User: The target is the DUF4116 domain-containing protein from Uabimicrobium amorphum.

Target sequence: MSCMIVIACSPSQINLNEARSTDATAQDMEGYAQSDDPLLRESTAGNPNTPVSILEKLAKDQDEAVRRAVAENPNTTAAILQQLASDESWIVRDVVAFHENTDENTLRKLAEDSQYEVRLTVADNSKTPTDTLEKLSQDGNEEVQSLATKNLQMRK

Starting minibinder: MTEEEILERYEGPERHAFELLLRYGEPSYGARQAIDDLAASGDPEAREAAEILERAYQEAEERARSR

Folding the sequences together gives this model.
């Protein structure tokens, strides 16, 4: 039975567990993605069954935690990750740099990120192109330089 | 077990989520899932790590809620 009490259970209170469930339908998830509750939108962004079209919408969400959950989702596409690589939050860009679906051109861009933590994550990513890793081995940040040098040697 | 030891013990997406949690106080969806997986493990070291990470997660959530 859905919640229909006088207190008027907010859909987000009832739907949070459903947004995390593998049984939620695409139509249900579309409604959750439009919720005014950021926790419901975040849980939807993290659900592995969330359709890519909904992830595309949530990648533009005003809430950083929602956009980060999209970047963490294992089914997020290279195209969505390319978009999130320009996100205002360096945490979101860092998660993009880590993601296995992030393509080489996006990794090249993130290797030039202003935030050294993002560049460090690029240096640690096994898909980072070798010429990009060579550039990172000369990075001004000592941690990035050391990690890139180590990983470059391990490739040879 | 220390937080540094946790970061040394795990790799891949789990380690990355733990690093964001422990270093930057970010209680992310990925960290929540990874902690739950460790807590359900039959490995005593994984359960010990999960207890430490759970405290960090609750502190991070509480701080976010207080803002």
């Amino acid at each position: 039975m859905s919640c229909m009490i006088v207190i008027a259970c907010s859909p987000s209170q009832i739907n949070l567990n459903e947004a995390r469930s593998t049984d939620a339908t695409a139509q249900d998830m579309e409604g959750y993605a439009q919720s005014d509750d950021p926790l419901l939108r975040e849980s939807t962004a993290g659900n592995p069954n969330t359709p890519v079209s909904i992830l595309e919408k949530l990648a533009k969400d005003q809430d950083e935690a929602v956009r980060r959950a999209v970047a963490e989702n294992p089914n997020t596409t290279a195209a969505i990750l390319q978009q999130l690589a320009s996100d205002e939050s360096w945490i979101v860009r860092d998660v993009v740099a880590f993601h296995e679906n992030t393509d080489e051109n996006t990794l090249r861009k993130l290797a030039e990120d202003s935030q050294y933590e993002v560049r460090l994550t690029v240096a640690d990513n096994s898909k980072t192109p070798t010429d990009t890793l060579e550039k990172l081995s000369q990075d001004g940040n000592e941690e990035v330089q050391s990690l890139a040098t180590k990983n470059l040697q391990m490739r040879k | 077990m220390t937080e540094e030891e946790i970061l040394e013990r795990y790799e891949g997406p789990e380690r990355h989520a733990f690093e964001l949690l422990l270093r930057y106080g970010e209680p992310s969806y990925g960290a929540r899932q990874a902690i739950d997986d460790l807590a359900a493990s039959g490995d005593p070291e994984a359960r010990e790590a999960a207890e430490i990470l759970e405290r960090a997660y609750q502190e991070a959530e509480e701080r976010a809620r207080s803002r």

Reply: Every structure and outcome here is a computed prediction, with no laboratory measurement behind it.

User: What does Pro27→His do to the binder?

Reply: The mutant is probably inferior to the starting design by the score. Pro27 sits in a binder loop and only grazes the target's Arg68, yet with histidine the complex has no reliable predicted arrangement. Proline's rigid ring may help shape this loop.

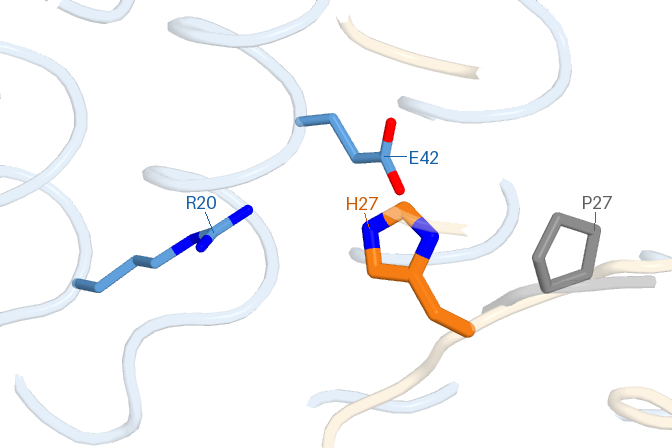
Pro27→His near the target's Arg20 and Glu42, with the old side chain gray, the new one orange and target residues blue. Only one of the repeated predictions is pictured each time, with dashes for its possible hydrogen bonds; a bond that most other predictions lack is treated as absent in the text.

User: What about Tyr29→Arg?

Reply: By the score, it is inferior to the starting design. Tyr29, in the binder's third helix, rests against the target's Gly46, while the arginine mutant cannot be placed with confidence. Glycine leaves a stretch of helix backbone exposed, which may suit a flat ring better than a flexible, charged chain.

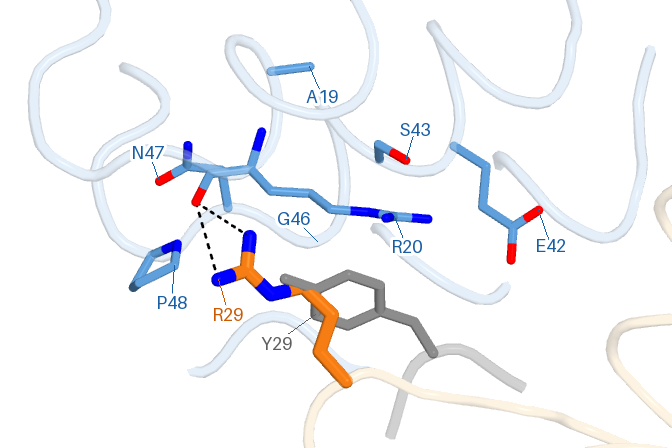
Tyr29→Arg beside the target's Arg20, Glu42, Ser43 and Gly46.

User: And Gly30→Leu?

Reply: This mutant is far superior by the score and becomes the best design so far. Position 30, also in the third helix, keeps its backbone hydrogen bond to the target's Glu72, and leucine adds packing against that residue. Nearby, the binder's Glu26 and Tyr29 gain backbone hydrogen bonds with the target's Arg68 and Glu42, respectively, and its Ser28 settles against Arg68.

In exchange, the binder's His16 stops packing on the target's Asp94 and Val95, and its Tyr24 loses a hydrogen bond to Glu117. Leucine may fill empty space and steady the helix enough to outweigh those losses.

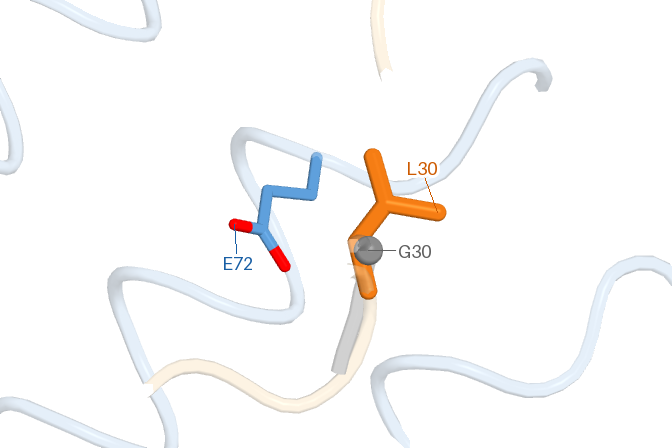
Gly30→Leu next to the target's Glu72.

User: How does Leu30→His compare?

Reply: It is inferior by the score, so leucine stays. Histidine still lies against the target's Glu72, but the backbone hydrogen bond disappears. Its ring may displace the backbone, whereas leucine permits both contacts.

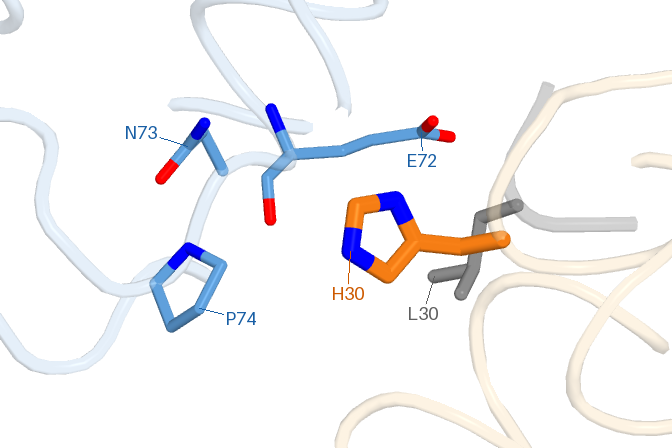
Leu30→His with the target's Glu72, Asn73 and Pro74.

User: What happens with Glu3→Asp?

Reply: The score is essentially unchanged, and the mutation is not kept. Both acidic residues, in the binder's first helix, lack any lasting contact with the target.

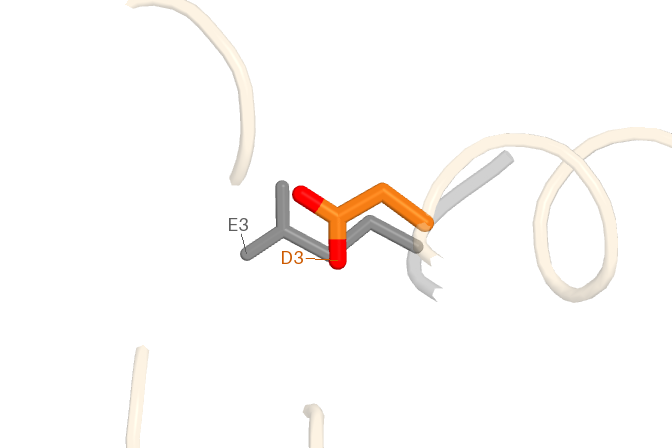
Glu3→Asp, with no target residue close enough to draw.

User: How does Gly12→Leu fare?

Reply: It is far inferior to the best design so far by the score. Gly12, in a binder loop, just brushes the target's Phe98. Leucine packs against that ring, but the binder's Tyr29 loses its backbone hydrogen bond to the target's Glu42. The added bulk may shift the binder, or the loop may need glycine's flexibility.

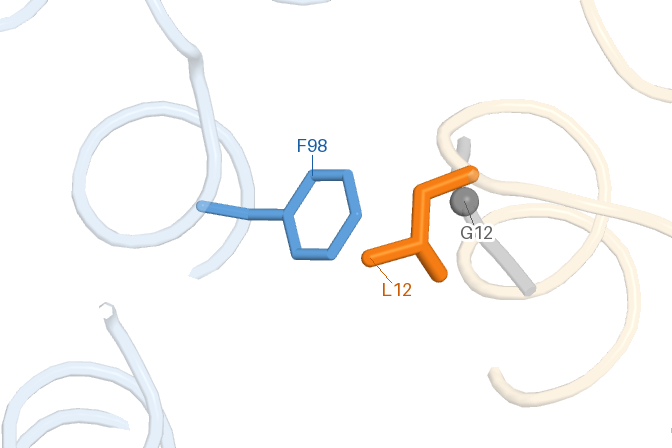
Gly12→Leu beside the target's Phe98.

User: What about Pro27→Gln?

Reply: By the score, this mutant is far inferior. In the best design so far, Pro27 makes a backbone hydrogen bond with the target's Arg68, and with glutamine no dependable binding position emerges. Taken with the histidine mutant, this suggests that proline holds the loop backbone in a shape that fits the target.

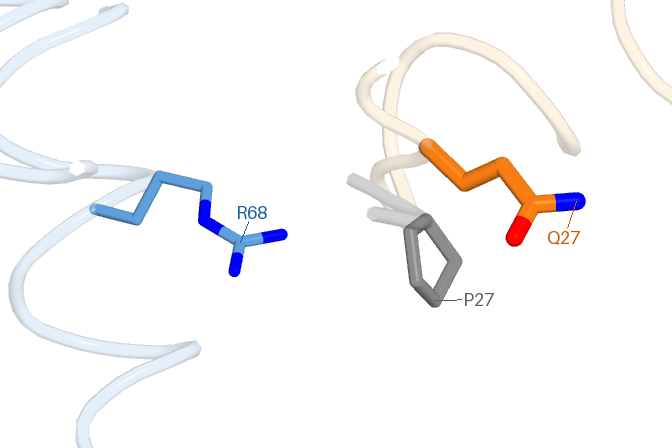
Pro27→Gln near the target's Arg68.

User: What do Leu20→Val + Tyr24→Val + Leu30→Ile do together?

Reply: The combination is far inferior by the score. In the binder's second helix, Leu20 ordinarily packs against the target's Ile91, and Tyr24 against Trp90 and Glu117, while Leu30 in the third helix meets Glu72. The mutant's placement is uncertain. The valines have less reach, and all three replacements branch close to the backbone, which can be awkward in a helix, but their separate effects are unknown.

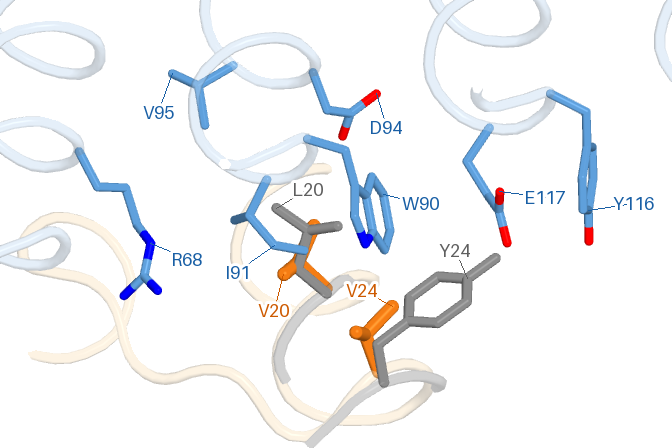
Leu20→Val and Tyr24→Val among target residues including Trp90, Ile91 and Glu117.

User: And His16→Glu + Leu20→Tyr + Leu30→Ile?

Reply: This set is also far inferior by the score, and yields no trustworthy complex. The binder's His16, in the second helix, normally hydrogen-bonds to the target's Asp94 and leans on Phe98. Glutamate could repel Asp94, tyrosine could crowd the target's Ile91, and isoleucine could disturb the fit at Glu72. No single mutation can be blamed.

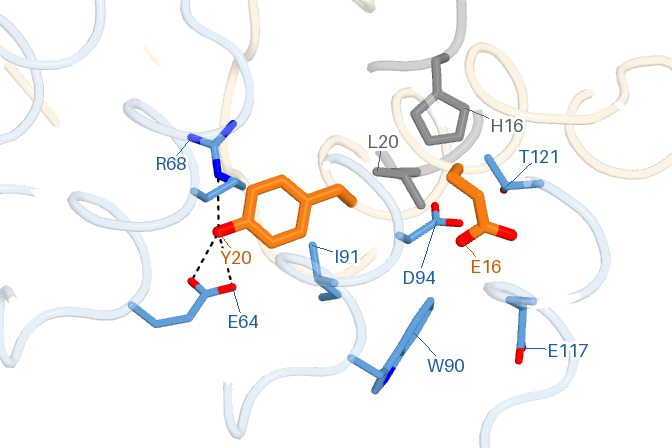
His16→Glu and Leu20→Tyr near the target's Trp90, Ile91 and Asp94.

User: What comes of Ala17→Leu + Tyr24→Gly + Tyr29→Asp?

Reply: The score marks it as far inferior. In the best design so far, Ala17 of the second helix hardly reaches the target's Glu72, Tyr24 covers Trp90 and Glu117, and Tyr29 nestles among the target's Arg20, Glu42, Ser43 and Gly46. The mutant finds no convincing position. Losing both rings and putting an acid near Glu42 are plausible causes, though the leucine may contribute too.

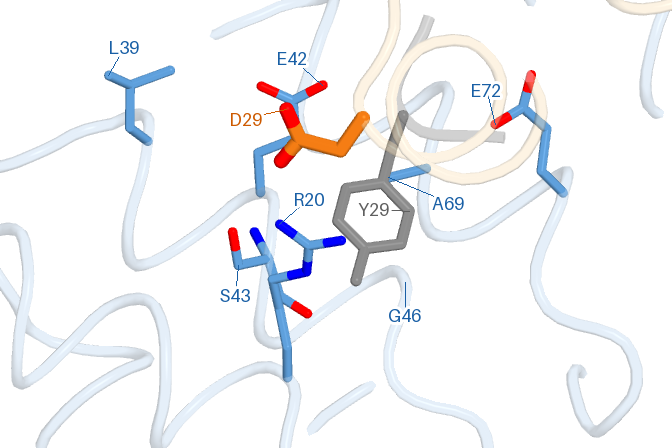
Tyr29→Asp, laid onto the earlier design's pose, near the target's Arg20, Glu42, Ser43 and Gly46.

User: What does Leu20→Arg do by itself?

Reply: It makes the design far inferior by the score. Leucine packs against the target's Ile91, whereas arginine only skims Ile91, Asp94 and Val95. The binder also loses Glu26's backbone hydrogen bond to the target's Arg68 and Leu30's packing on Glu72. Despite the nearby aspartate, this spot seems to suit a compact hydrophobic side chain.

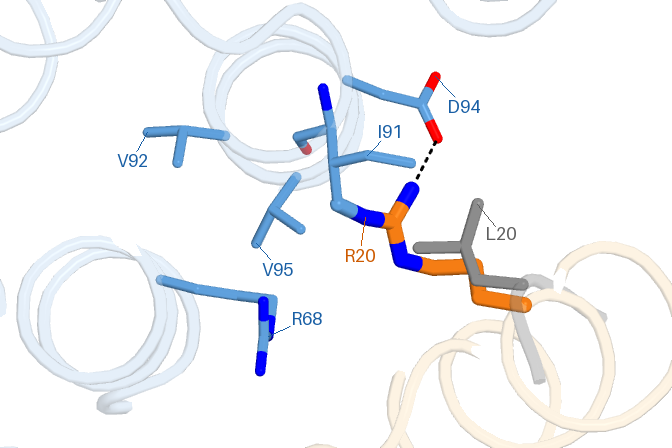
Leu20→Arg beside the target's Arg68, Ile91, Asp94 and Val95.

User: How about His16→Trp?

Reply: That mutant is far inferior by the score. Histidine combines a hydrogen bond to the target's Asp94 with packing on Phe98, and with tryptophan the predicted docking is unreliable. Tryptophan can also donate a hydrogen bond, but its larger ring may not fit in the required orientation.

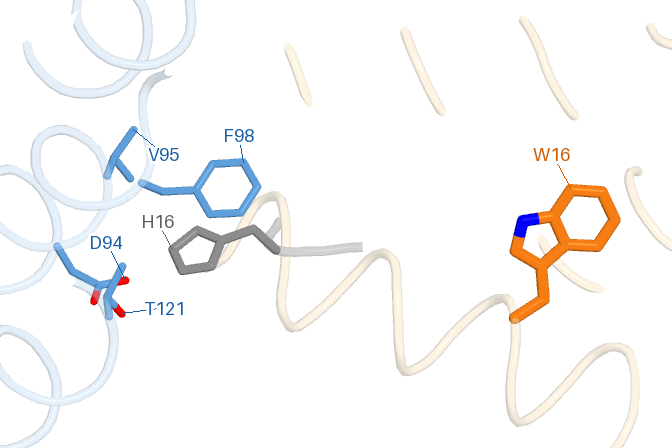
His16→Trp, laid onto the earlier design's pose, near the target's Asp94, Val95 and Phe98.

User: What about Glu14→Asp + Gln58→Tyr + Ala64→Lys?

Reply: This mutant is superior by the score and becomes the best design so far, with all three mutations carried forward. Position 14 in the binder's second helix and position 58 in its fourth have no stable target contact before or after. Position 64, also in the fourth helix, goes from no lasting contact to a glancing one with the target's Glu64. Opposite charges could help there, but so faint a contact explains little, and no one mutation earns the credit.

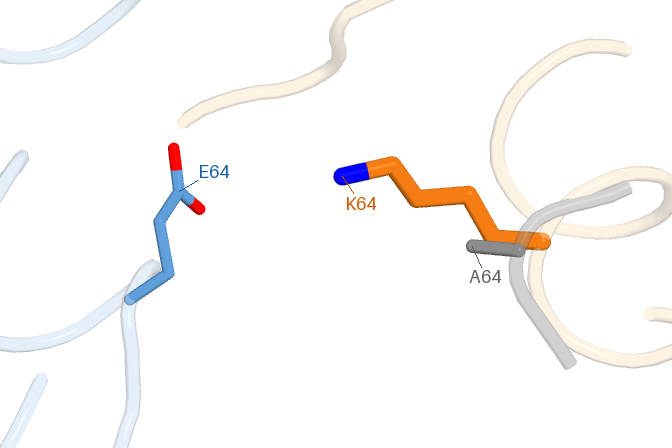
The binder's Ala64→Lys near the target's Glu64.

User: And His16→Leu?

Reply: By the score, it is far inferior to the best design so far. Histidine's contacts with the target's Asp94 and Phe98 give way to a complex with no well-defined arrangement. Leucine's side chain cannot hydrogen-bond, and together with the tryptophan mutant this suggests that the site needs both polarity and modest size.

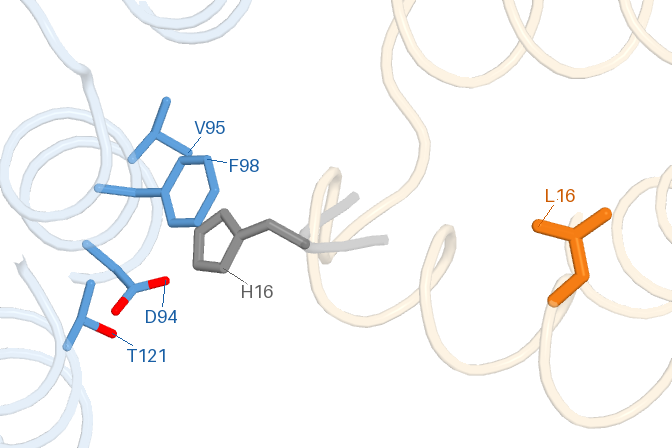
His16→Leu, laid onto the earlier design's pose, near the target's Asp94, Val95 and Phe98.

User: What does Glu19→Met do?

Reply: The mutant is superior by the score, making it the best design so far. Neither residue at this position in the second helix keeps in contact with the target, so the contacts do not explain the gain. Removing a negative charge might help against this acidic target, but that is conjecture.

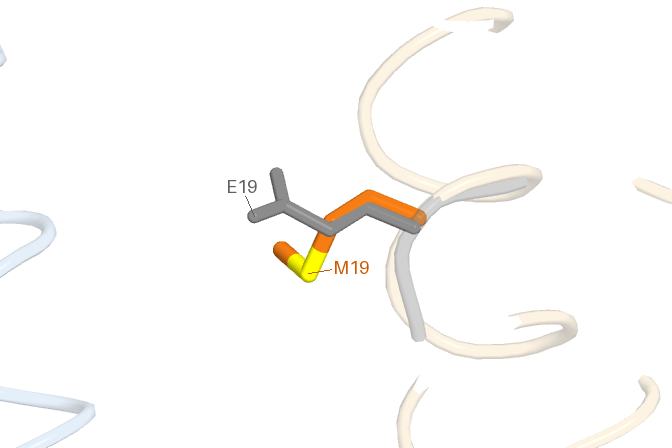
Glu19→Met, with no target residue close enough to draw.

User: And Gln33→Ile?

Reply: It is about level by the score, so glutamine stays. Gln33, in the binder's third helix, only grazes the target's Arg20, while isoleucine packs against it. The closer contact brings no clear benefit.

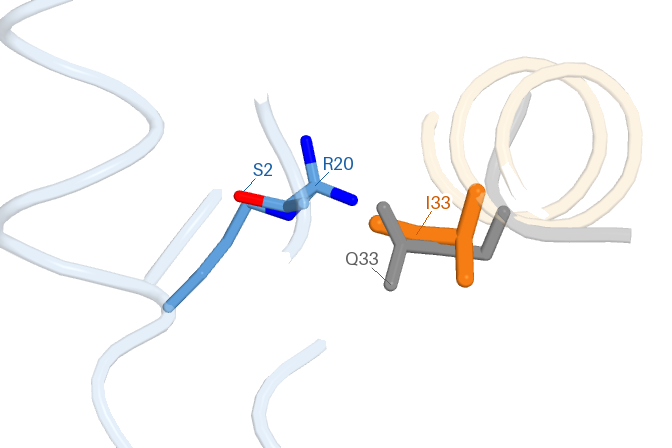
Gln33→Ile near the target's Ser2 and Arg20.

User: Which design is best overall, and what does this target want from a binder?

Reply: The best design carries Glu14→Asp + Glu19→Met + Gly30→Leu + Gln58→Tyr + Ala64→Lys. It is far superior to the start by the score, and its interface is predicted with confidence.

Final sequence: MTEEEILERYEGPDRHAFMLLLRYGEPSYLARQAIDDLAASGDPEAREAAEILERAYYEAEERKRSR

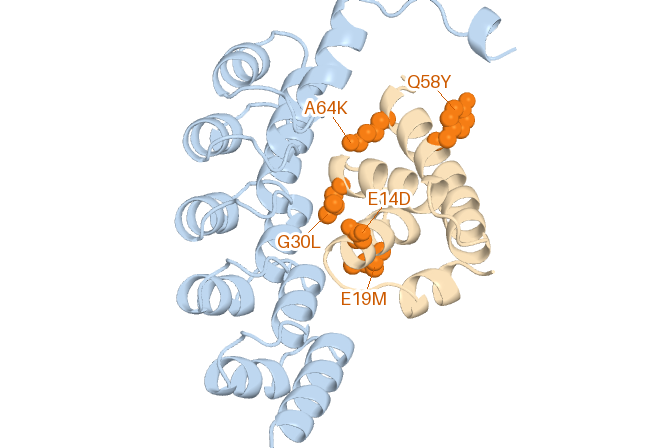
The whole final complex, with the target pale blue, the binder pale orange and side chains that differ from the start as orange spheres.

The predictions favor a binder that meets the target's helices with two helices and the loop between them. In the binder's second helix, Pro13 rests on the target's Phe98, and position 16 calls for histidine, which both touches Phe98 and hydrogen-bonds to Asp94. Position 20 suits leucine against the target's Ile91. Tyr24 covers Trp90 and Glu117, although it is never changed alone.

In the loop, proline is favored at position 27. It and Glu26 make backbone hydrogen bonds with the target's Arg68, while Ser28 hydrogen-bonds to Arg68 and Glu72. In the third helix, the predictions favor tyrosine at position 29, lying over the target's Gly46 and its neighbors, and leucine at position 30, which packs on Glu72 while preserving the backbone hydrogen bond.

They argue against replacing the binder's His16 or Pro27, putting arginine at 20 or 29, using histidine at 30, or enlarging Gly12 to leucine. Added packing appears most useful when the surrounding backbone hydrogen bonds survive.